Substitutions in a minibinder against a PGDYG domain-containing protein

The target was a PGDYG domain-containing protein from Gammaproteobacteria.

Target sequence: MKAIKHTVCVRVEFAESNGVLNTREGAVSYRQGDAMMTGPSGERWPISRQRFEATYEPATSALGQGWYCKRPLVVDARQAISEERVYLRRGEGVLQARPGDWVVTAPDGGQWVVEQDIFAQTYALLDQADG

Starting binder sequence: MSELELIRKAIKEKDLFALYDIIRESELSIGTILNELAIAYREGKLSRSQAKLVAVNVMYQFRGSDNDENIKYQKEKFLASIR

Computed backbone of the complex, before any changes:
Amino acid sequence: MKAIKHTVCVRVEFAESNGVLNTREGAVSYRQGDAMMTGPSGERWPISRQRFEATYEPATSALGQGWYCKRPLVVDARQAISEERVYLRRGEGVLQARPGDWVVTAPDGGQWVVEQDIFAQTYALLDQADG
Amino acid sequence: MSELELIRKAIKEKDLFALYDIIRESELSIGTILNELAIAYREGKLSRSQAKLVAVNVMYQFRGSDNDENIKYQKEKFLASIR
């Protein structure tokens, strides 16, 4: 069945110079032009301009200038009825899905597992014909 | 030279600035990159602190991507592998 991940919107400023952002996890380097993200809890992190532009678009809502939202991602989703393994591409890992967890497949064929309660909070099932 | 070969060369030379520059624009997956950092640690080419610092930068580059569950899994796998 099809599902869509809820849109996440963030405040973004573009770096005017190279620099370092000190985080609780350590020092994170950034370059001029990088997107400087601000999350809902005020947390900051940089991503390259290329990754930012591939993932986000300007908000069209009343959020205002400087706000960007993730482009919608439509996935195939199915709920596991028994314990199963989900193999990541290129041998990068094996995830376990428990009964009730969701197995999600991106348009590029990549798969991952989302716990049942997290899926309910972060995805919306799209209209579907059963069968 | 492939991006993976460039990453391995930067690791061998212990050029963390070059390593980060390659990674920030890379088309490689987070899992492939973190695996190379873990291998570099186990082979003694990077210290634990060096591997962790680069990994933090990697994880932030992928933060806000569309697959937060994969990022979490790859982070946990990486941290376990450099114990």

All structures and binding outcomes described here are computed predictions, with no affinity measurements behind them.

1. The first trial made Arg24→Tyr, Asn57→His and Ser81→Arg in the starting binder, the initial template, and was predicted to impair binding. Tyr24 lacked the arginine's salt bridge to target Asp34 and backbone hydrogen bonds to target Ser48 and Arg51. His57 still bonded to the backbone of target Ser29, but not Ala27. Position 81 made no steady contact, so the lost polar interactions probably mattered most.

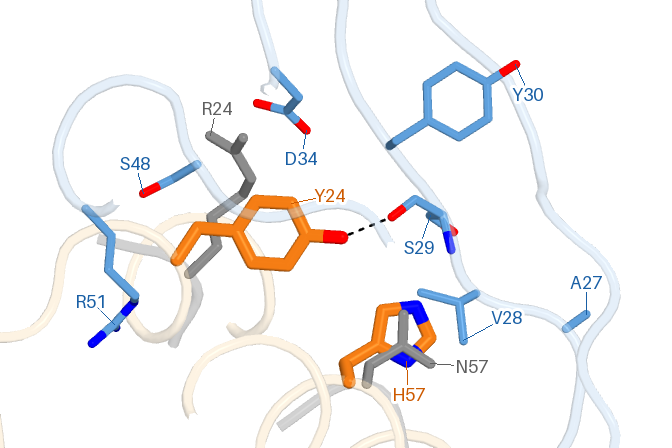
Arg24→Tyr and Asn57→His near target Ala27, Ser29, Asp34, Ser48 and Arg51, with old side chains gray, new ones orange and target residues blue. Only one of the repeated predictions is pictured each time, with dashes for its possible hydrogen bonds; only those that persist from model to model count as bonds in the text.

2. With Glu25→Gly, Arg63→Val and Tyr73→Asn, predicted affinity was far lower, and the binder could not be placed reliably. Binder Arg63 had paired with target Glu43, while Tyr73 had lain against target Leu88, Gly93 and Leu95. Removing an aromatic ring from that nonpolar patch was a plausible cause, although no new contacts could be examined.

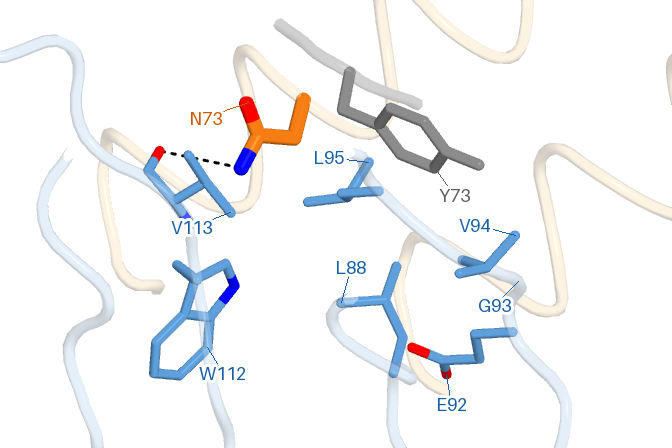
Tyr73→Asn with target Leu88, Gly93, Val94 and Leu95.

3. Arg63→Lys, Ser65→Val and Asn67→Glu were predicted to improve binding. In the binder's loop, Lys63 gave up the salt bridge to target Glu43 but stayed against target Trp45 and gained a backbone hydrogen bond to it. Val65 kept the backbone bond to target Lys70. Glu67 remained on target Trp112 and added a salt bridge to target Lys5, a charge match that may have contributed. This design became the template.

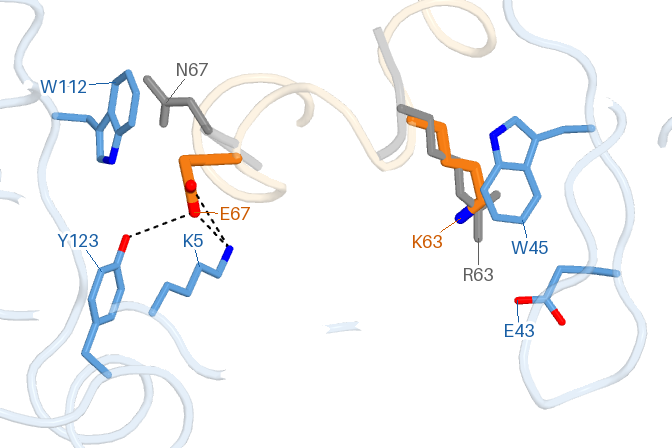
Arg63→Lys and Asn67→Glu with target Lys5, Glu43, Trp45 and Trp112.

4. The combination of Thr32→Glu, Phe62→Asn and Leu79→Tyr was predicted to bind more weakly. Glu32 traded a hydrogen bond to target Glu92 for a salt bridge to target Arg90, while bringing its negative charge close to Glu92. Asn62 only grazed target Arg51, against which the phenylalanine ring had rested. Position 79 had no stable contact with the target.

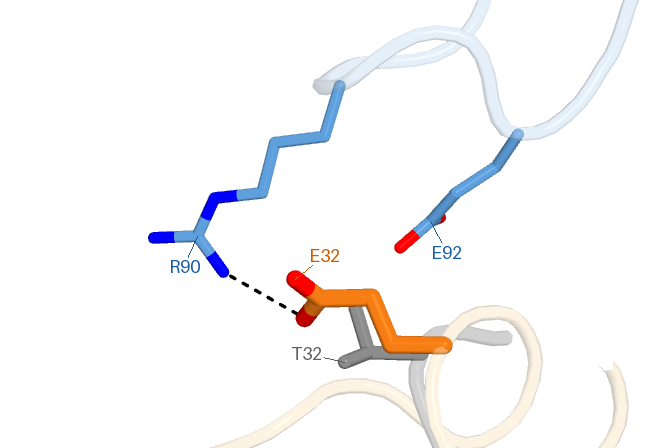
Thr32→Glu with target Arg90 and Glu92.

5. Lys63→Arg, Val65→Gly and Glu67→Asn were predicted to be strongly deleterious. Arg63 recovered the salt bridge to target Glu43 but lost the backbone bond to target Trp45, and Asn67 no longer paired with target Lys5. The sequence differed from the start only at binder position 65. Since glycine kept the backbone bond to target Lys70, any further cost may have come from a more flexible loop.

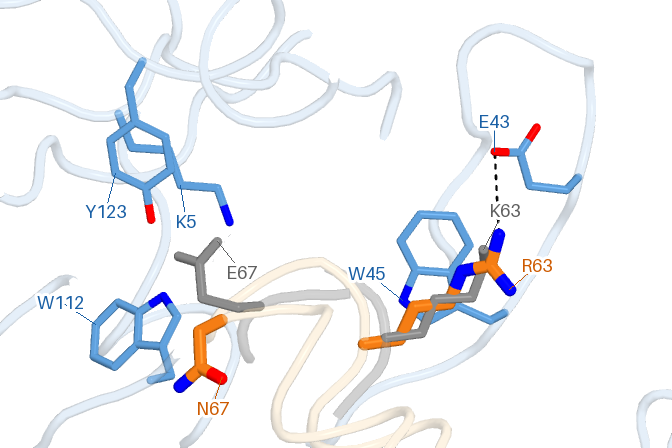
Glu67→Asn and Lys63→Arg with target Lys5, Glu43, Trp45 and Trp112.

6. Lys9→Glu, Glu25→Asp and Thr32→Glu left predicted affinity about the same, and the template was retained. Binder position 9 made no lasting contact, and Asp25 only brushed the target. Glu32 again lay near target Arg90 and Glu92, where attraction and repulsion may have cancelled. This pointed to the substitutions at 62 or 79 as the likelier problem in trial 4.

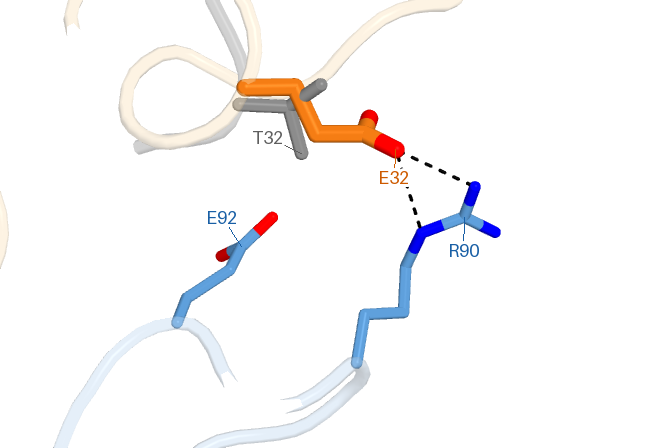
Thr32→Glu beside target Arg90 and Glu92.

7. Ala40→Gly, Ala55→Gly and Asn70→Ile gave a design predicted to bind more tightly. Binder Asn70, in the fifth helix, had hardly reached target Leu88, whereas Ile70 packed against target Trp112. A nonpolar side chain on an indole ring offered a reasonable explanation, though the two helical glycines, neither in steady contact, could have acted indirectly. All three were carried forward in the new template.

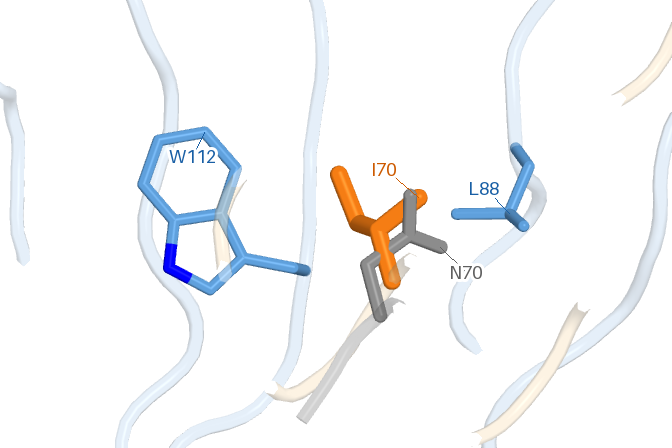
Asn70→Ile with target Leu88 and Trp112.

8. After Asp21→Asn, Tyr60→Trp and Glu69→Lys, predicted affinity was lower. The uncharged Asn21 could not maintain the salt bridge to target Arg31. Trp60 still covered target Thr23, Val28 and Trp45 but lost target Glu25, and binder position 69 remained marginal. Either lost interaction could have contributed.

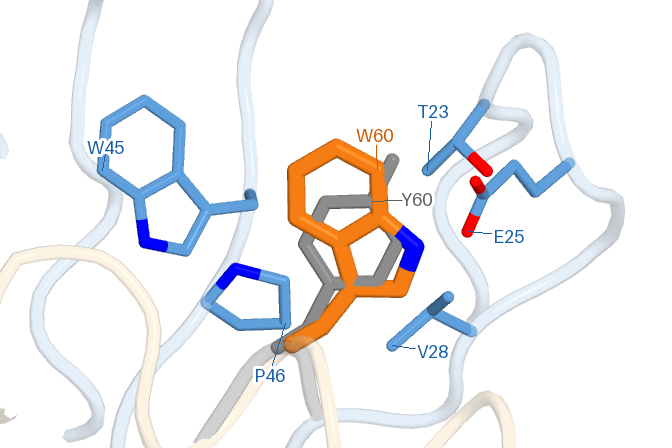
Tyr60→Trp with target Thr23, Glu25, Val28 and Trp45.

9. Glu69→Gln, Tyr73→Pro and Lys77→Arg were predicted to impair binding. Gln69 gained packing on target Trp112, and Arg77 added a hydrogen bond to the backbone of target Gly91. Pro73, however, touched only target Leu95, losing the tyrosine's contacts with Leu88, Gly93 and Val94, including a hydrogen bond to the Val94 backbone. That loss, and perhaps strain from a proline in the helix, appeared to outweigh the gains.

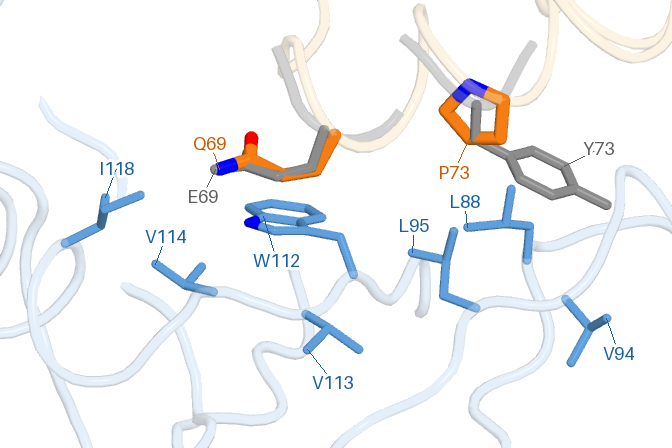
Tyr73→Pro and Glu69→Gln with target Leu88, Val94, Leu95 and Trp112.

10. For Glu25→Met, Lys63→Asn and Ile70→Arg, the prediction was much weaker binding. The short Asn63 lost both packing and backbone bonding with target Trp45, and neighbouring binder Val65 lost its bond to target Lys70. Met25 settled against target Gln50, and Arg70 against target Leu88 and Trp112. A loosened loop was one likely cause, and placing a charge on that nonpolar surface was another.

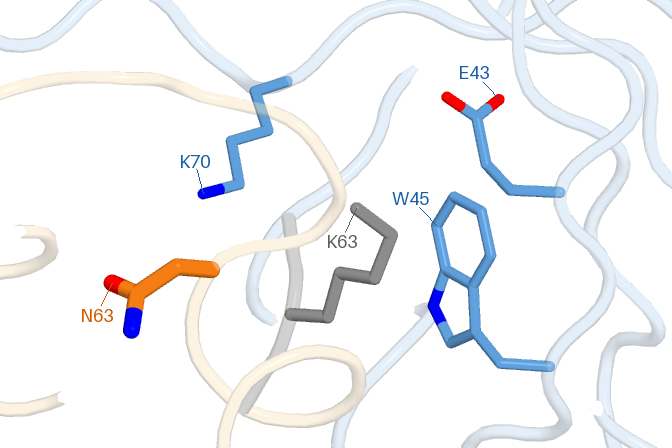
Lys63→Asn with target Glu43, Trp45 and Lys70.

11. Leu6→Gln, Ile22→Phe and Phe62→His were predicted to be deleterious. His62 made a backbone hydrogen bond to target Arg51 in place of ring packing. Arg51 also gained bonds to the binder backbone at 58 and 59 but lost the one at 23, suggesting a shifted pose. Binder positions 6 and 22 made no steady target contact and may have affected the fold.

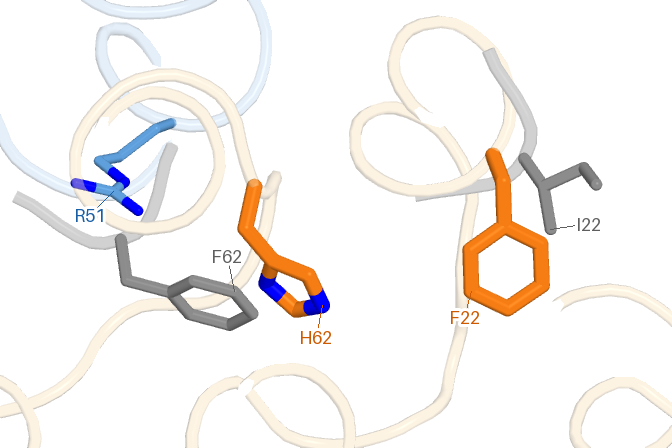
Phe62→His and Ile22→Phe with target Arg51, the old binder superimposed on the new pose.

12. Glu25→Asp, Thr32→Glu and Ser49→Ala were predicted to be roughly neutral and were not adopted. Asp25 formed a hydrogen bond to target Ser48 and packed against Gln50, while Ala49 had no consistent contact. Glu32 once more exchanged hydrogen bonding with target Glu92 for pairing with Arg90, again without apparent net benefit.

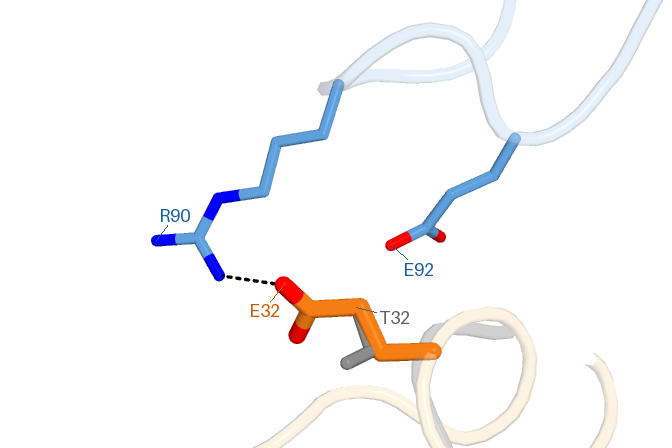
Thr32→Glu near target Arg90 and Glu92.

13. With Thr32→Glu, Phe62→Pro and Ile71→Val, predicted affinity fell sharply. Glu32 behaved as in the neutral trials, and Val71 made no steady contact, so suspicion fell on Pro62. It scarcely touched target Arg51 and may have distorted the end of the binder's fourth helix. Elsewhere, binder Tyr20 lost its hold on target Ser29.

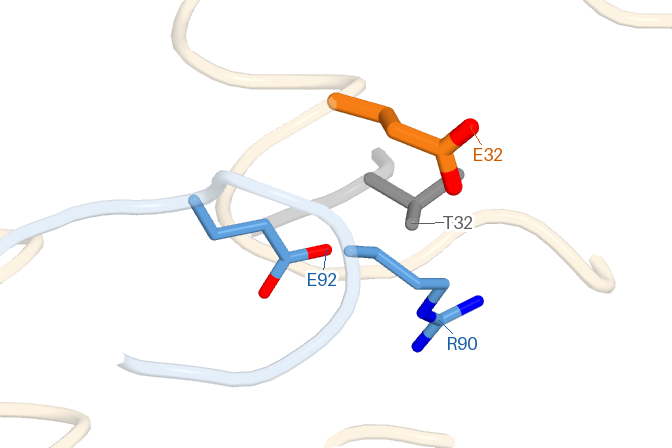
Thr32→Glu alongside target Arg90 and Glu92.

14. Ile23→Ala, Glu25→Asp and Glu67→Ser were predicted to weaken binding. Ser67 stayed on target Trp112 but lacked the charge to pair with target Lys5. Ala23 lost the backbone hydrogen bond to target Arg51, perhaps because the smaller side chain altered how its helix sat. Asp25 had been tolerated before, making the other two substitutions likelier causes.

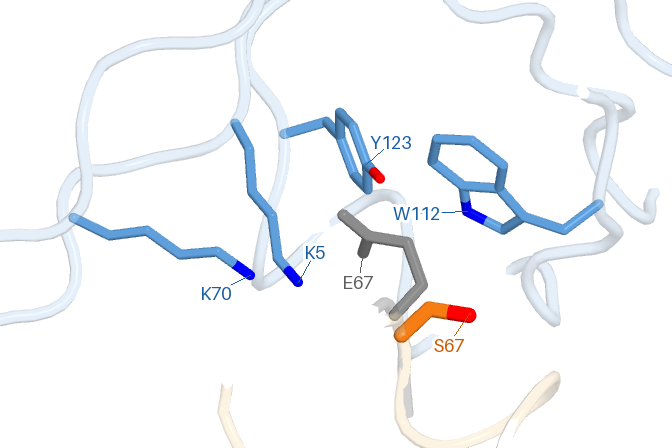
Glu67→Ser with target Lys5, Lys70 and Trp112.

15. Glu27→Asp, Ser29→Ala and Leu53→Met made little difference to predicted affinity, and the template stood. Binder Asp27 gained a hydrogen bond to target Gln50, while binder Ala29, having no hydroxyl, lost one to target Glu92. Met53 gave up a faint contact with target Ala27. The two polar changes may have offset each other, or both may have been minor.

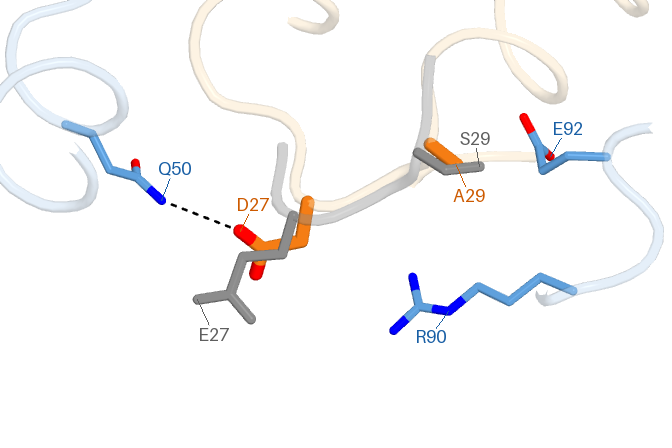
Ser29→Ala and Glu27→Asp with target Gln50, Arg90 and Glu92.

16. Lys63→Ile, Val65→Tyr and Glu67→Tyr were predicted to impair binding severely. Tyr65 lay against target Arg51 and Ala54, and Tyr67 spread over target Leu73, Ala106, Asp108 and Trp112, hydrogen bonding to Asp108. Yet the loop lost its backbone bonds to target Trp45, Tyr56 and Lys70, and position 67 lost its salt bridge to target Lys5. The bulky rings seemingly gained surface by displacing the loop.

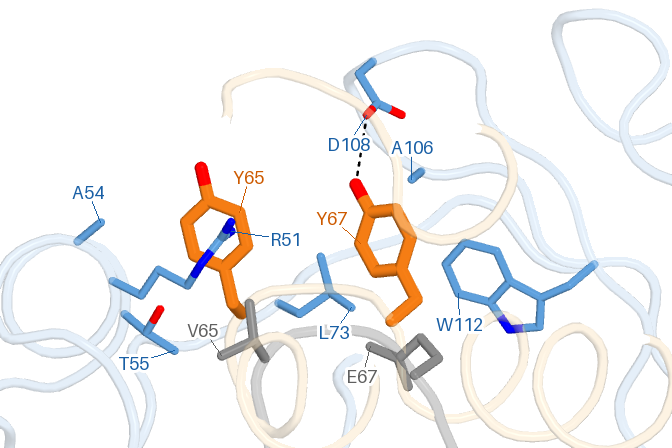
Glu67→Tyr and Val65→Tyr with target Arg51, Ala54, Leu73, Asp108 and Trp112.

17. The design carrying Phe62→Leu, Gly64→Ala and Glu67→Tyr was predicted to bind far more weakly. Leu62 made little contact with target Arg51. Ala64 packed against target Ile47, its backbone bond moving from target Tyr56 to Lys70, and binder Lys63 lost its bond to target Trp45. Tyr67 again added packing at the expense of the salt bridge to target Lys5. The loop appeared to tolerate extra bulk poorly.

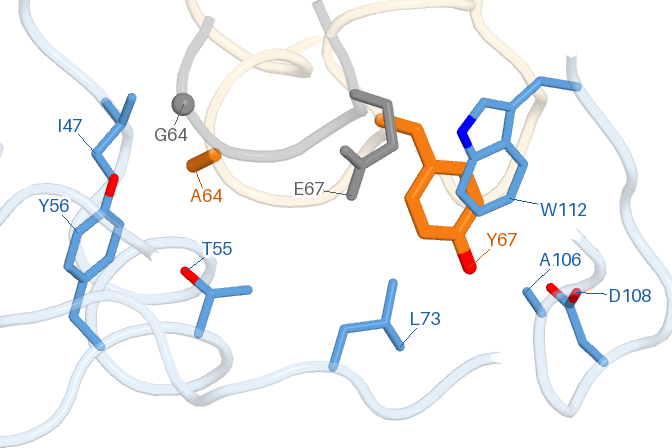
Glu67→Tyr and Gly64→Ala with target Ile47, Tyr56, Leu73 and Trp112.

18. Glu25→His, Leu53→Lys and Glu67→Asp lowered predicted affinity. Asp67 preserved the interactions with target Lys5 and Trp112, His25 packed against target Gln50, and Lys53 lost only a slight contact with target Ala27. These contacts did not explain the result, although binder Tyr20 also lost its bond to target Ser29, and binder Tyr73 its packing on target Val94.

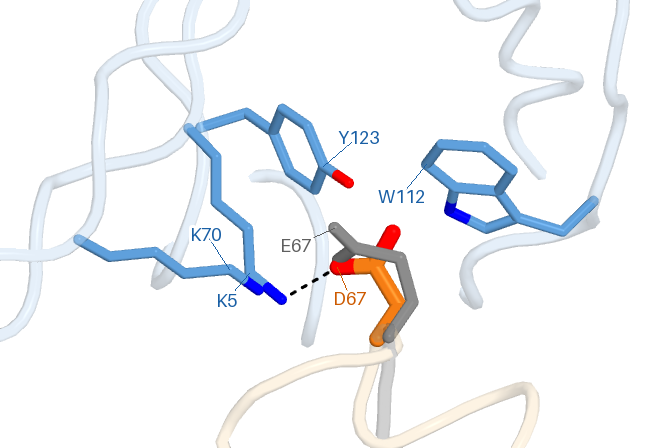
Glu67→Asp with target Lys5, Lys70 and Trp112.

19. Glu25→Leu, Tyr60→Val and Glu69→His were predicted to be deleterious. Leu25 gained a backbone bond to target Gln50, and His69 packed against target Trp112. Val60 still met target Glu25, Val28 and Trp45 but fell short of Thr23. Like tryptophan earlier, it covered only part of the tyrosine's site, suggesting that shape mattered here.

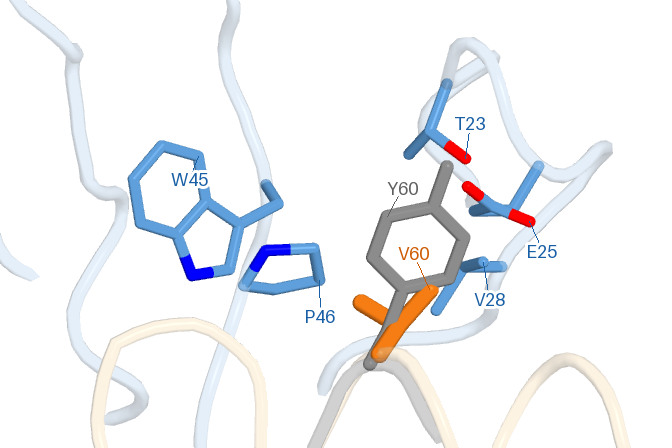
Tyr60→Val with target Thr23, Glu25, Val28 and Trp45.

The best design was therefore the template from trial 7, predicted to bind far more tightly than the start, with a confidently modelled interface. It carried Ala40→Gly, Ala55→Gly, Arg63→Lys, Ser65→Val, Asn67→Glu and Asn70→Ile.

Final binder sequence: MSELELIRKAIKEKDLFALYDIIRESELSIGTILNELAIGYREGKLSRSQAKLVGVNVMYQFKGVDEDEIIKYQKEKFLASIR

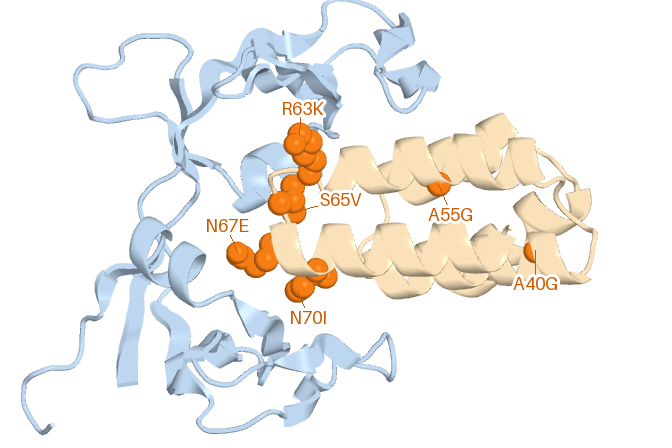
The final complex, with the target pale blue, the binder pale orange and side chains differing from the start shown as orange spheres.

Because substitutions came in groups, preferences at single positions remained inferences. The predictions favored a binder loop held by backbone bonds to target Trp45, Tyr56 and Lys70, with lysine at 63, glycine at 64, valine at 65 and an acidic residue, preferably glutamate, at 67 facing target Lys5. They favored nonpolar or aromatic side chains around it: binder Tyr60 across target Thr23, Glu25, Val28 and Trp45, Phe62 against target Arg51, Ile70 on target Trp112, and Tyr73 over target Leu88 and Leu95. Polar support came from binder Asp21 and Arg24, paired with target Arg31 and Asp34 respectively, and from binder Asn57 bonding to the target backbone.

Aspartate at binder position 25 and glutamate at 32 appeared tolerable but brought no predicted gain. The predictions argued against tyrosines in the loop, glycine at 65, prolines in the contacting helices, replacing the rings at 60, 62 and 73, and removing the charges at 21, 24 and 67. Added packing did not appear to compensate for disturbing the loop's backbone bonds.